The target is a DUF2218 domain-containing protein from Actinomycetes.

Target sequence: MTIRSQAKVGTDKPSRYAKQLSSHLGRKCEVSEEPEGIRITLPADRGAGSCLLVSEPDALALRAEAENAEVLDRVQDVIGRHLERFGQRDELTVDWTND

Starting binder sequence: PAEEALKSAEGYLGALEAYLEDGGDVKELPEILREIVKNMTKYFGSQEASPEVFEYLMKLASMAYSIEDELSEEDAKEIEELVEKIEDFLDL

Predicted starting complex, target first:
């Protein structure tokens, strides 16, 4: 069973942040390209949850997926914490809505 | 206390990344780098971490000491690489 969460982060630099996230997290996570964007997948020993990063004209859309709530929480924490860190000067905040 | 040190270090990492991406006052960099080193040293010291991470932290501290009026692209890249190596020792 797959559970999902979404966030939409307002920014005029969505592709810049997507690249920054994937470059940084790609040192420990799998990064893959999909037709809609870039998917970051946590290591298997962390449950292998993932987040798809989709660049929109005025936002970076985040689509997290996991097998269970604990892994989904971990995906949300890893992606959200890093994006907020990288977007500190732009005051980015990540607010997740579970499906 | 170790969790607080890590959290403080992450705040300064955000400040460093903002400088590297958007520029800023180069005079702020030495303190940002010193705070990263101080807090990461405290964190890793509590974790029985590999000696290797402390070598990277010492190199980063040395670079913080040498910054004066400008930061070359070469030095910015080296700082970025050192930070990446240090963060490799962290959990996600």
């Amino acid at each position: 069973m797959t559970i999902r969460s979404q966030a939409k982060v307002g920014t005029d630099k969505p592709s810049r942040y997507a690249k920054q996230l994937s470059s940084h997290l790609g040192r420990k996570c799998e990064v893959s390209e999909e037709p809609e964007g870039i998917r970051i997948t946590l290591p298997a020993d962390r449950g292998a949850g993932s987040c798809l990063l989709v660049s929109e004209p005025d936002a970076l859309a985040l689509r997290a997926e996991a097998e269970n709530a604990e892994v989904l929480d971990r995906v949300q924490d890893v992606i959200g914490r890093h994006l907020e860190r990288f977007g500190q000067r732009d005051e980015l905040t990540v607010d997740w809505t579970n499906d | 206390p170790a969790e607080e040190a890590l959290k403080s270090a992450e705040g300064y990492l955000g400040a460093l990344e903002a400088y590297l991406e958007d520029g800023g006052d180069v005079k702020e960099l030495p303190e940002i780098l010193r705070e990263i080193v101080k807090n990461m040293t405290k964190y890793f010291g509590s974790q029985e971490a590999s000696p290797e991470v402390f070598e990277y932290l010492m190199k980063l501290a040395s670079m913080a000491y040498s910054i004066e009026d400008e930061l070359s692209e070469e030095d910015a890249k080296e700082i970025e690489e050192l930070v990446e190596k240090i963060e490799d020792f962290l959990d996600l």

Every structure and binding outcome described here was predicted by computation, and none was measured.

The first step, Glu10Tyr + Glu17Asn, made the modelled interaction far weaker than in the starting design. Both positions lay on the binder's first helix, where Glu10 had formed a salt bridge with target Arg81, and Glu17 had paired with target Arg85 while resting against Phe86. The variant could not be placed reliably, so its contacts offered no explanation, and the start remained the working design.

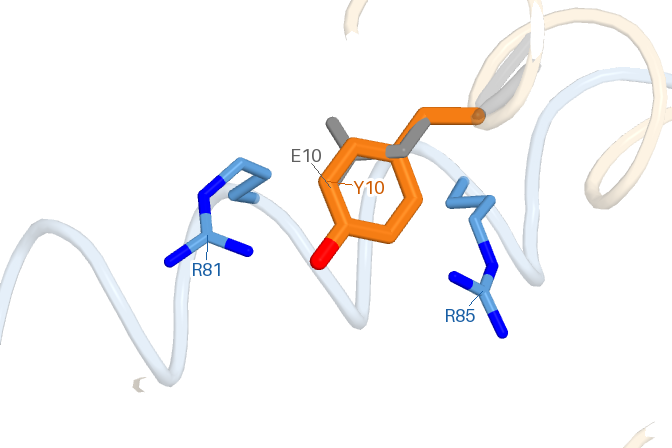
Glu10Tyr laid onto the earlier pose, with the old side chain in gray, the new one in orange, and target Arg81 and Arg85 in blue. Throughout, dashed lines are the polar contacts of just the one model drawn; the text counts only contacts that most of the models share.

Glu10Tyr alone also came out far behind in the prediction. The salt bridge to target Arg81 became a hydrogen bond, and the ring lay against target Arg85. Binder Glu87 gained a salt bridge to target Arg27, while binder Gly23 lost its backbone hydrogen bond to target Arg89. In this pose, a neutral ring beside Arg81 was apparently a poor substitute for a negative charge.

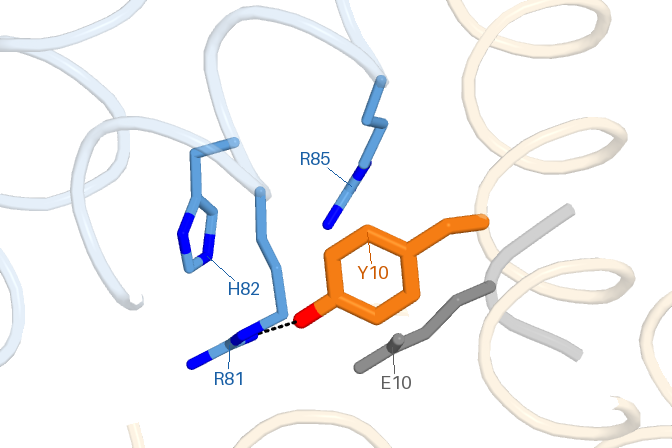
Glu10Tyr with target Arg81, His82 and Arg85.

Ala18Glu, further along the first helix, was inferior by the score. Alanine had simply rested against target Arg89, whereas glutamate added a salt bridge and a hydrogen bond to that residue's backbone. However, the bond from binder Gly23 to the same arginine disappeared, so the new contacts may have come at the expense of the existing fit.

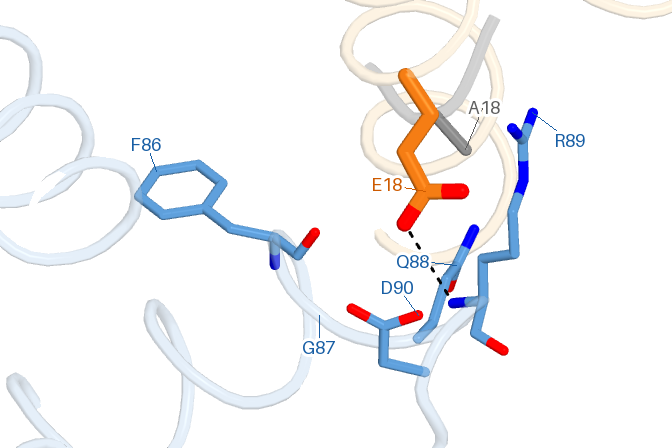
Ala18Glu beside the target stretch from Phe86 to Asp90.

With Asp22Glu, the modelled interaction stayed about the same, and the change was not kept. The aspartate, at the end of the first helix, had paired with target Arg16, and the longer glutamate also reached Lys13 and Arg89. It came close to target Asp90 as well, and repulsion between the acids may have cancelled the gain.

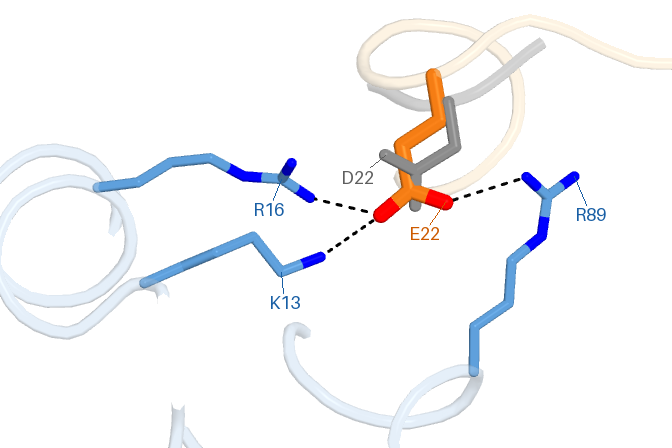
Asp22Glu with target Lys13, Arg16 and Arg89.

The next step, Ala18Tyr + Glu21Asn + Glu84Tyr, caused the modelled interface to deteriorate. Binder Tyr18 still lay against target Arg89, but Asn21 only grazed target Arg16 and Gln20, giving up a salt bridge to the former. On the binder's fourth helix, Tyr84 kept contact with target Arg27 without the charge pairing. The Gly23 bond was lost too, leaving several possible causes.

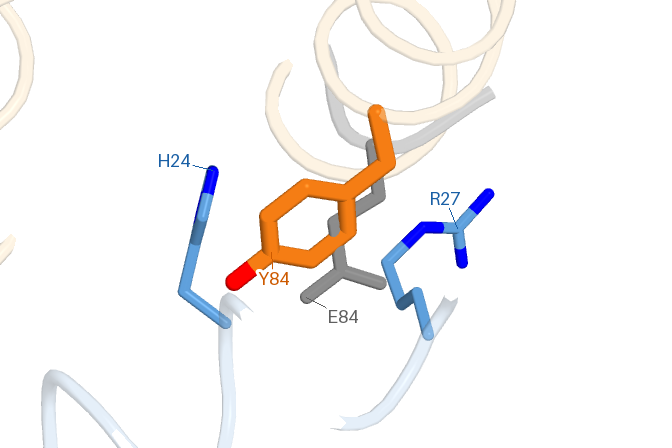
Glu84Tyr with target His24 and Arg27.

Ala15Gln + Ala18Val came out behind in the prediction. Binder Ala15 had brushed target Gln88, yet the longer glutamine found no lasting partner. Valine made less contact with target Arg89 than alanine had, and binder Gly23 again lost its bond. A branched side chain may have fitted poorly here, though it was not tested alone.

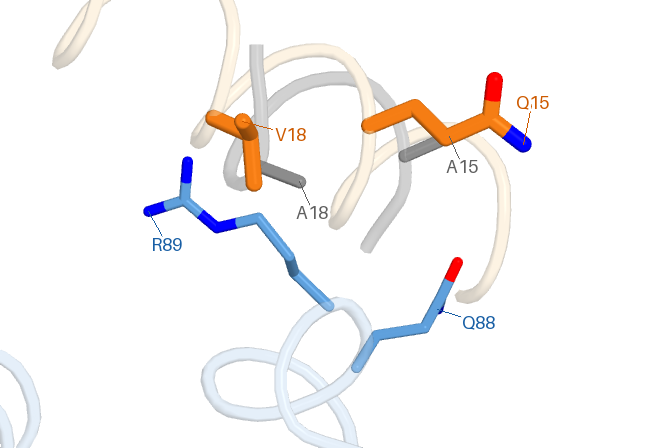
Ala15Gln + Ala18Val with target Gln88 and Arg89.

Leu13Arg + Ala15Leu + Glu17Asn was far inferior by the score. Binder Leu13 and Glu17 had both engaged target Arg85, and Ala15 had lain at the edge of the interface. Adding a positive charge near that arginine while removing a negative one could have caused repulsion, but no dependable pose emerged to confirm it.

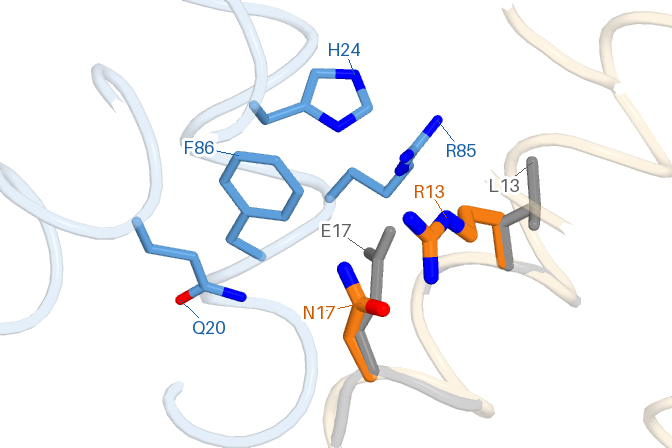
Leu13Arg + Glu17Asn laid onto the earlier pose, with target Gln20, His24, Arg85 and Phe86.

Phe89Ser, on the binder's fourth helix, came out roughly level in the prediction and was not adopted. Neither side chain held a consistent contact with the target, which probably explains why such a large difference in size mattered so little.

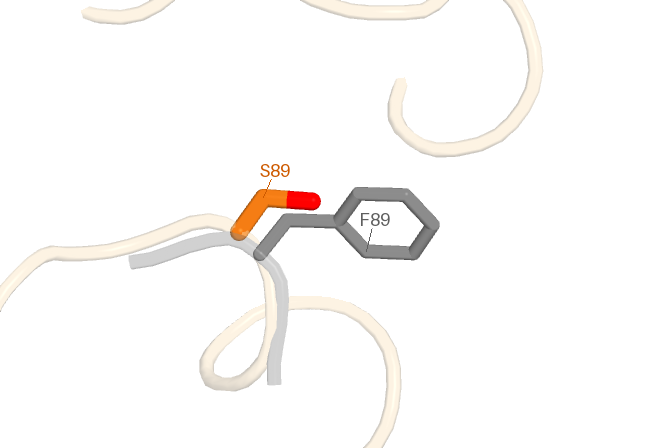
Phe89Ser, with no target residue near enough to be drawn.

After Gly14Met + Ala15His + Ala18Glu, the modelled interaction became much weaker. These small first-helix residues had sat lightly against target Arg85, Gln88 and Arg89. Enlarging all three may have crowded that surface, although the variant's placement was too uncertain to show this.

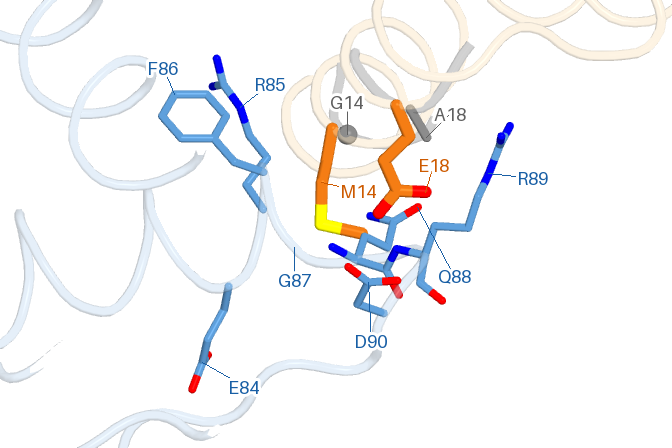
Gly14Met + Ala18Glu laid onto the earlier pose, beside the target stretch from Glu84 to Asp90.

With Glu17Asn + Ala18Ser, the modelled interface improved. Binder Asn17 gave up the salt bridge to target Arg85 but stayed against Phe86, and it formed hydrogen bonds to the backbone of Phe86 and to target Gln20. Binder Ser18 preserved the contact with target Arg89. An amide can both donate and accept hydrogen bonds, which may have suited this spot, and the earlier setbacks involving Asn17 had all included other changes. The pair was carried into the working design.

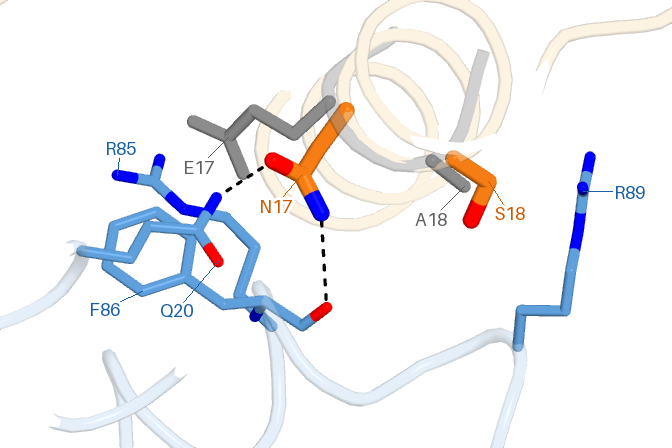
Glu17Asn + Ala18Ser with target Gln20, Arg85, Phe86 and Arg89.

Glu21Asp + Asp88Glu fell far behind this new working design in the prediction. Binder Glu21 had paired with target Arg16, while binder Asp88 had paired with target Arg27 and made a backbone hydrogen bond to Lys28. Both changes preserved charge, yet no reliable pose remained, suggesting that side-chain length mattered at one or both sites.

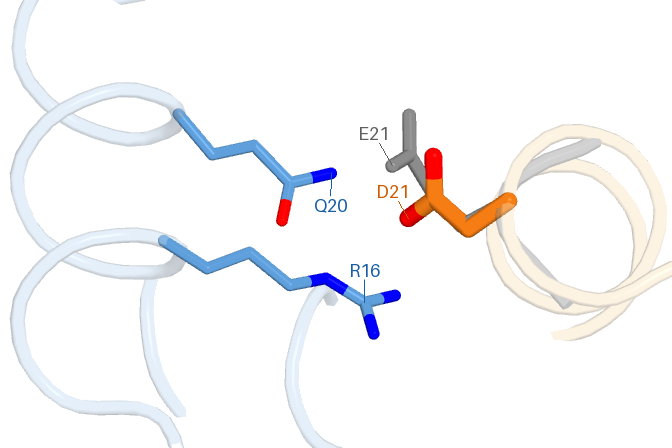
Glu21Asp laid onto the earlier pose, with target Arg16 and Gln20.

Glu10Tyr was then tried on the design carrying Asn17 and Ser18, and the modelled interface deteriorated sharply. It removed the acid that paired with target Arg81, as it had before. This time the complex was too uncertain to say where the ring went.

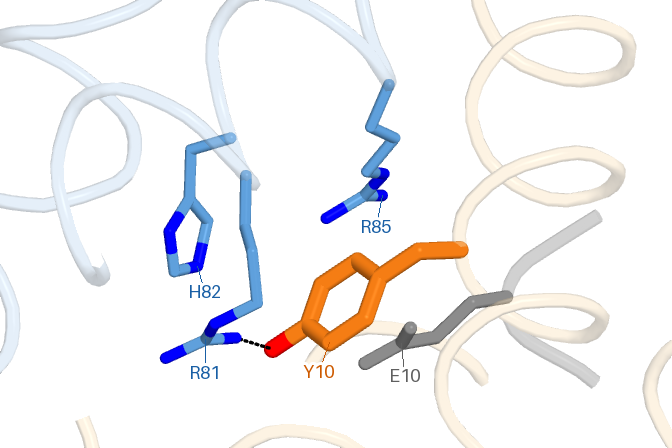
Glu10Tyr near target Arg81, His82 and Arg85.

Glu21Asn + Asp91Asn + Leu92Met proved far inferior by the score. It neutralized the binder's partners for target Arg16 and Arg46, and replaced the terminal leucine that had nestled against target Lys28, Cys29 and Pro43. Without a trustworthy pose or separate tests, the loss could not be assigned to any one change.

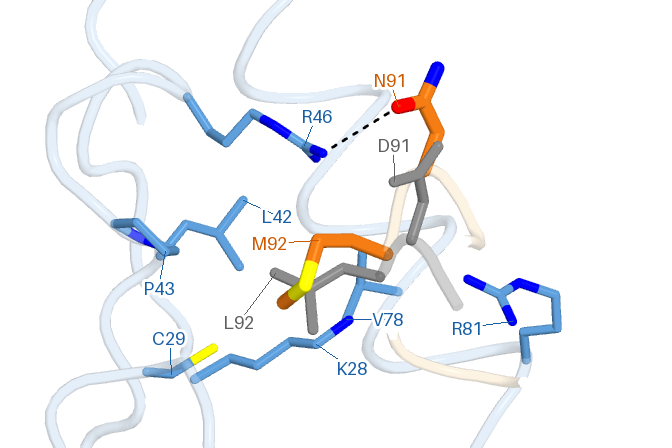
Asp91Asn + Leu92Met with target residues including Lys28, Cys29, Pro43 and Arg46.

Ser18Gln by itself made the modelled interaction far weaker. Serine had fitted against target Arg89, whereas the glutamine variant had no well-defined position on the target. Together with the glutamate, tyrosine and valine variants, this suggested that binder position 18 had room for only a small side chain.

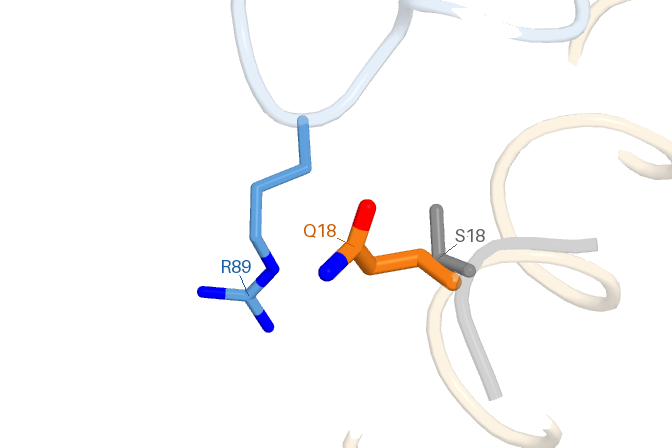
Ser18Gln with target Arg89.

Asp91Pro, in the binder's terminal loop, came out ahead in the prediction and joined the working design. The salt bridge to target Arg46 gave way to a glancing contact, while binder Glu10 gained a salt bridge to target Arg85. Proline restricts backbone motion and may have steadied the tail, but the local contacts alone did not explain the gain.

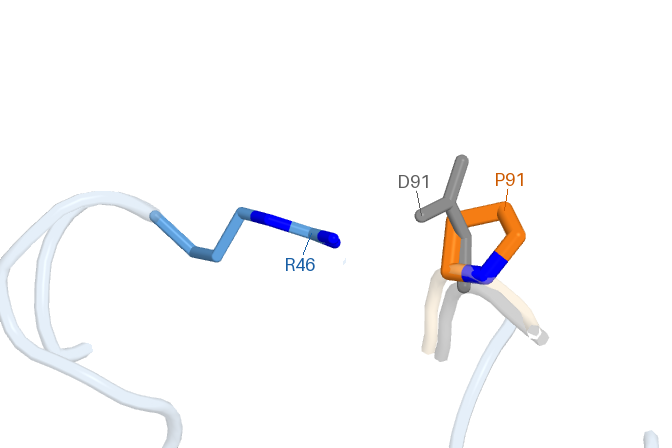
Asp91Pro with target Arg46.

Glu10Tyr + Ser18Ala + Glu84Lys was superior by the score, and all three changes were kept. The binder shifted on the target. In place of the glutamate's salt bridge to Arg85, Tyr10 formed a hydrogen bond to target His24 and settled among His24, His82, Arg85 and Phe86. Binder Ala18 left target Arg89 and only skimmed Arg16, while Lys84 lost the pairing with target Arg27 and lightly met Ser23.

Elsewhere, binder Glu3 paired with target Arg85, and binder Lys7 and Leu13 gained backbone hydrogen bonds to target Gln88 and Gln20, respectively. Leu13 left Arg85, and the bonds from binder Gly11 to Gln88 and from Asn17 to the Phe86 backbone were lost. Tyrosine plausibly suited this largely aromatic patch better than its earlier place beside Arg81. Whether the accompanying changes or the inherited Pro91 allowed the move was not isolated.

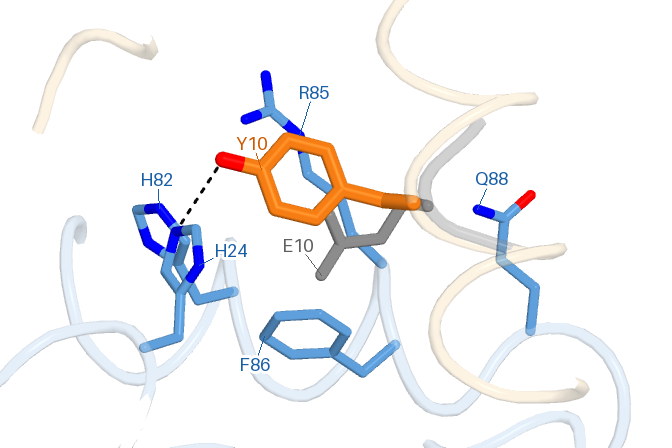
Glu10Tyr with the old binder laid onto the new pose, showing target His24, His82, Arg85, Phe86 and Gln88.

With Leu6Phe + Ala15Leu + Glu87Asp, the modelled interface deteriorated greatly. The pose shifted again: binder Phe6 lay against target Arg81 where leucine had grazed Arg85, and position 15 moved from target Arg89 to Gln88. The shorter Asp87 still touched target His24 and gained a salt bridge to Arg85, but lost its hydrogen bond to the histidine. Binder Tyr10 also lost its His24 bond and returned to Arg81, while the Glu3 salt bridge and Lys7 hydrogen bond disappeared. Undoing that network probably outweighed the new contacts.

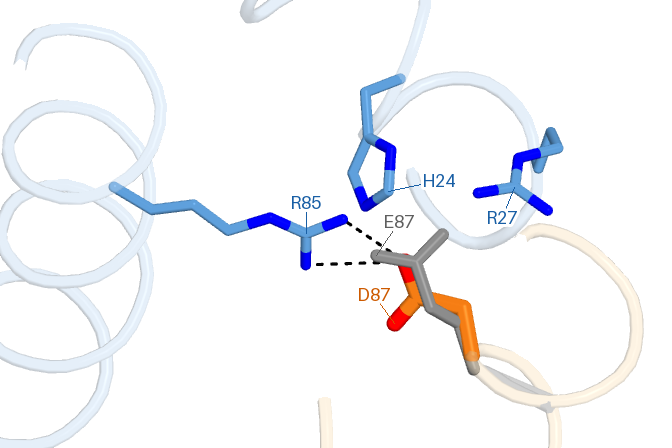
Glu87Asp with the old binder laid onto the new pose, showing target His24, Arg27 and Arg85.

The best design overall carried Glu10Tyr + Glu17Asn + Glu84Lys + Asp91Pro, with position 18 back at alanine. It came out far ahead of the start in the prediction, and its interface was modelled with confidence.

Final binder sequence: PAEEALKSAYGYLGALNAYLEDGGDVKELPEILREIVKNMTKYFGSQEASPEVFEYLMKLASMAYSIEDELSEEDAKEIEELVKKIEDFLPL

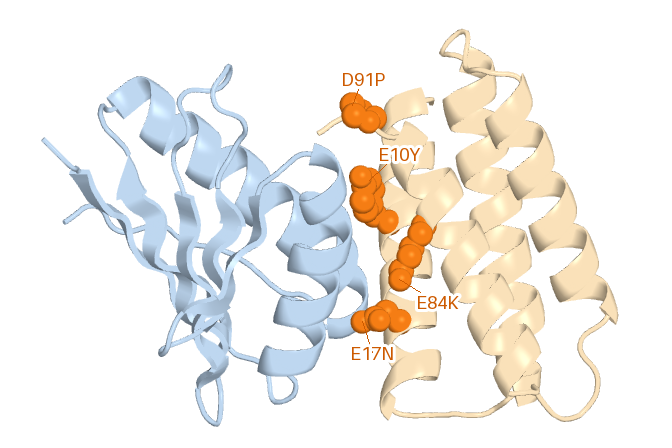
The whole final complex, with the target in pale blue, the binder in pale orange, and the side chains that differ from the start as orange spheres.

Against this target, the predictions favored a binder whose first helix carried most of the interface, with an aromatic and polar center flanked by acids. At the center, Tyr10 lay among target His24, His82, Arg85 and Phe86, hydrophobic Leu13 covered Phe86, and the amide of Asn17 bonded to target Gln20. On the flanks, binder Glu3 paired with target Arg85, Glu21 with Lys19, and Asp22 with Lys13 and Arg16. Binder Lys7 and Ala15 met target Gln88 and Arg89. Near the binder's other end, the favored arrangement had a glutamate at 87 that reached target His24, a proline at 91, and a leucine at 92 against target Lys28, Pro43 and Val78.

The predictions disfavored side chains larger than alanine or serine at binder position 18, and tyrosine at 10 when it faced target Arg81 instead of bonding to His24. Added bulk at 6, 14 or 15, arginine at 13, shorter side chains at 21 or 87, glutamate at 88 and methionine at 92 also fared poorly, though only combinations were tested. Despite the target's many arginines, extra salt bridges did not reliably strengthen the modelled interaction, and every step that improved it replaced an acid that had been making one.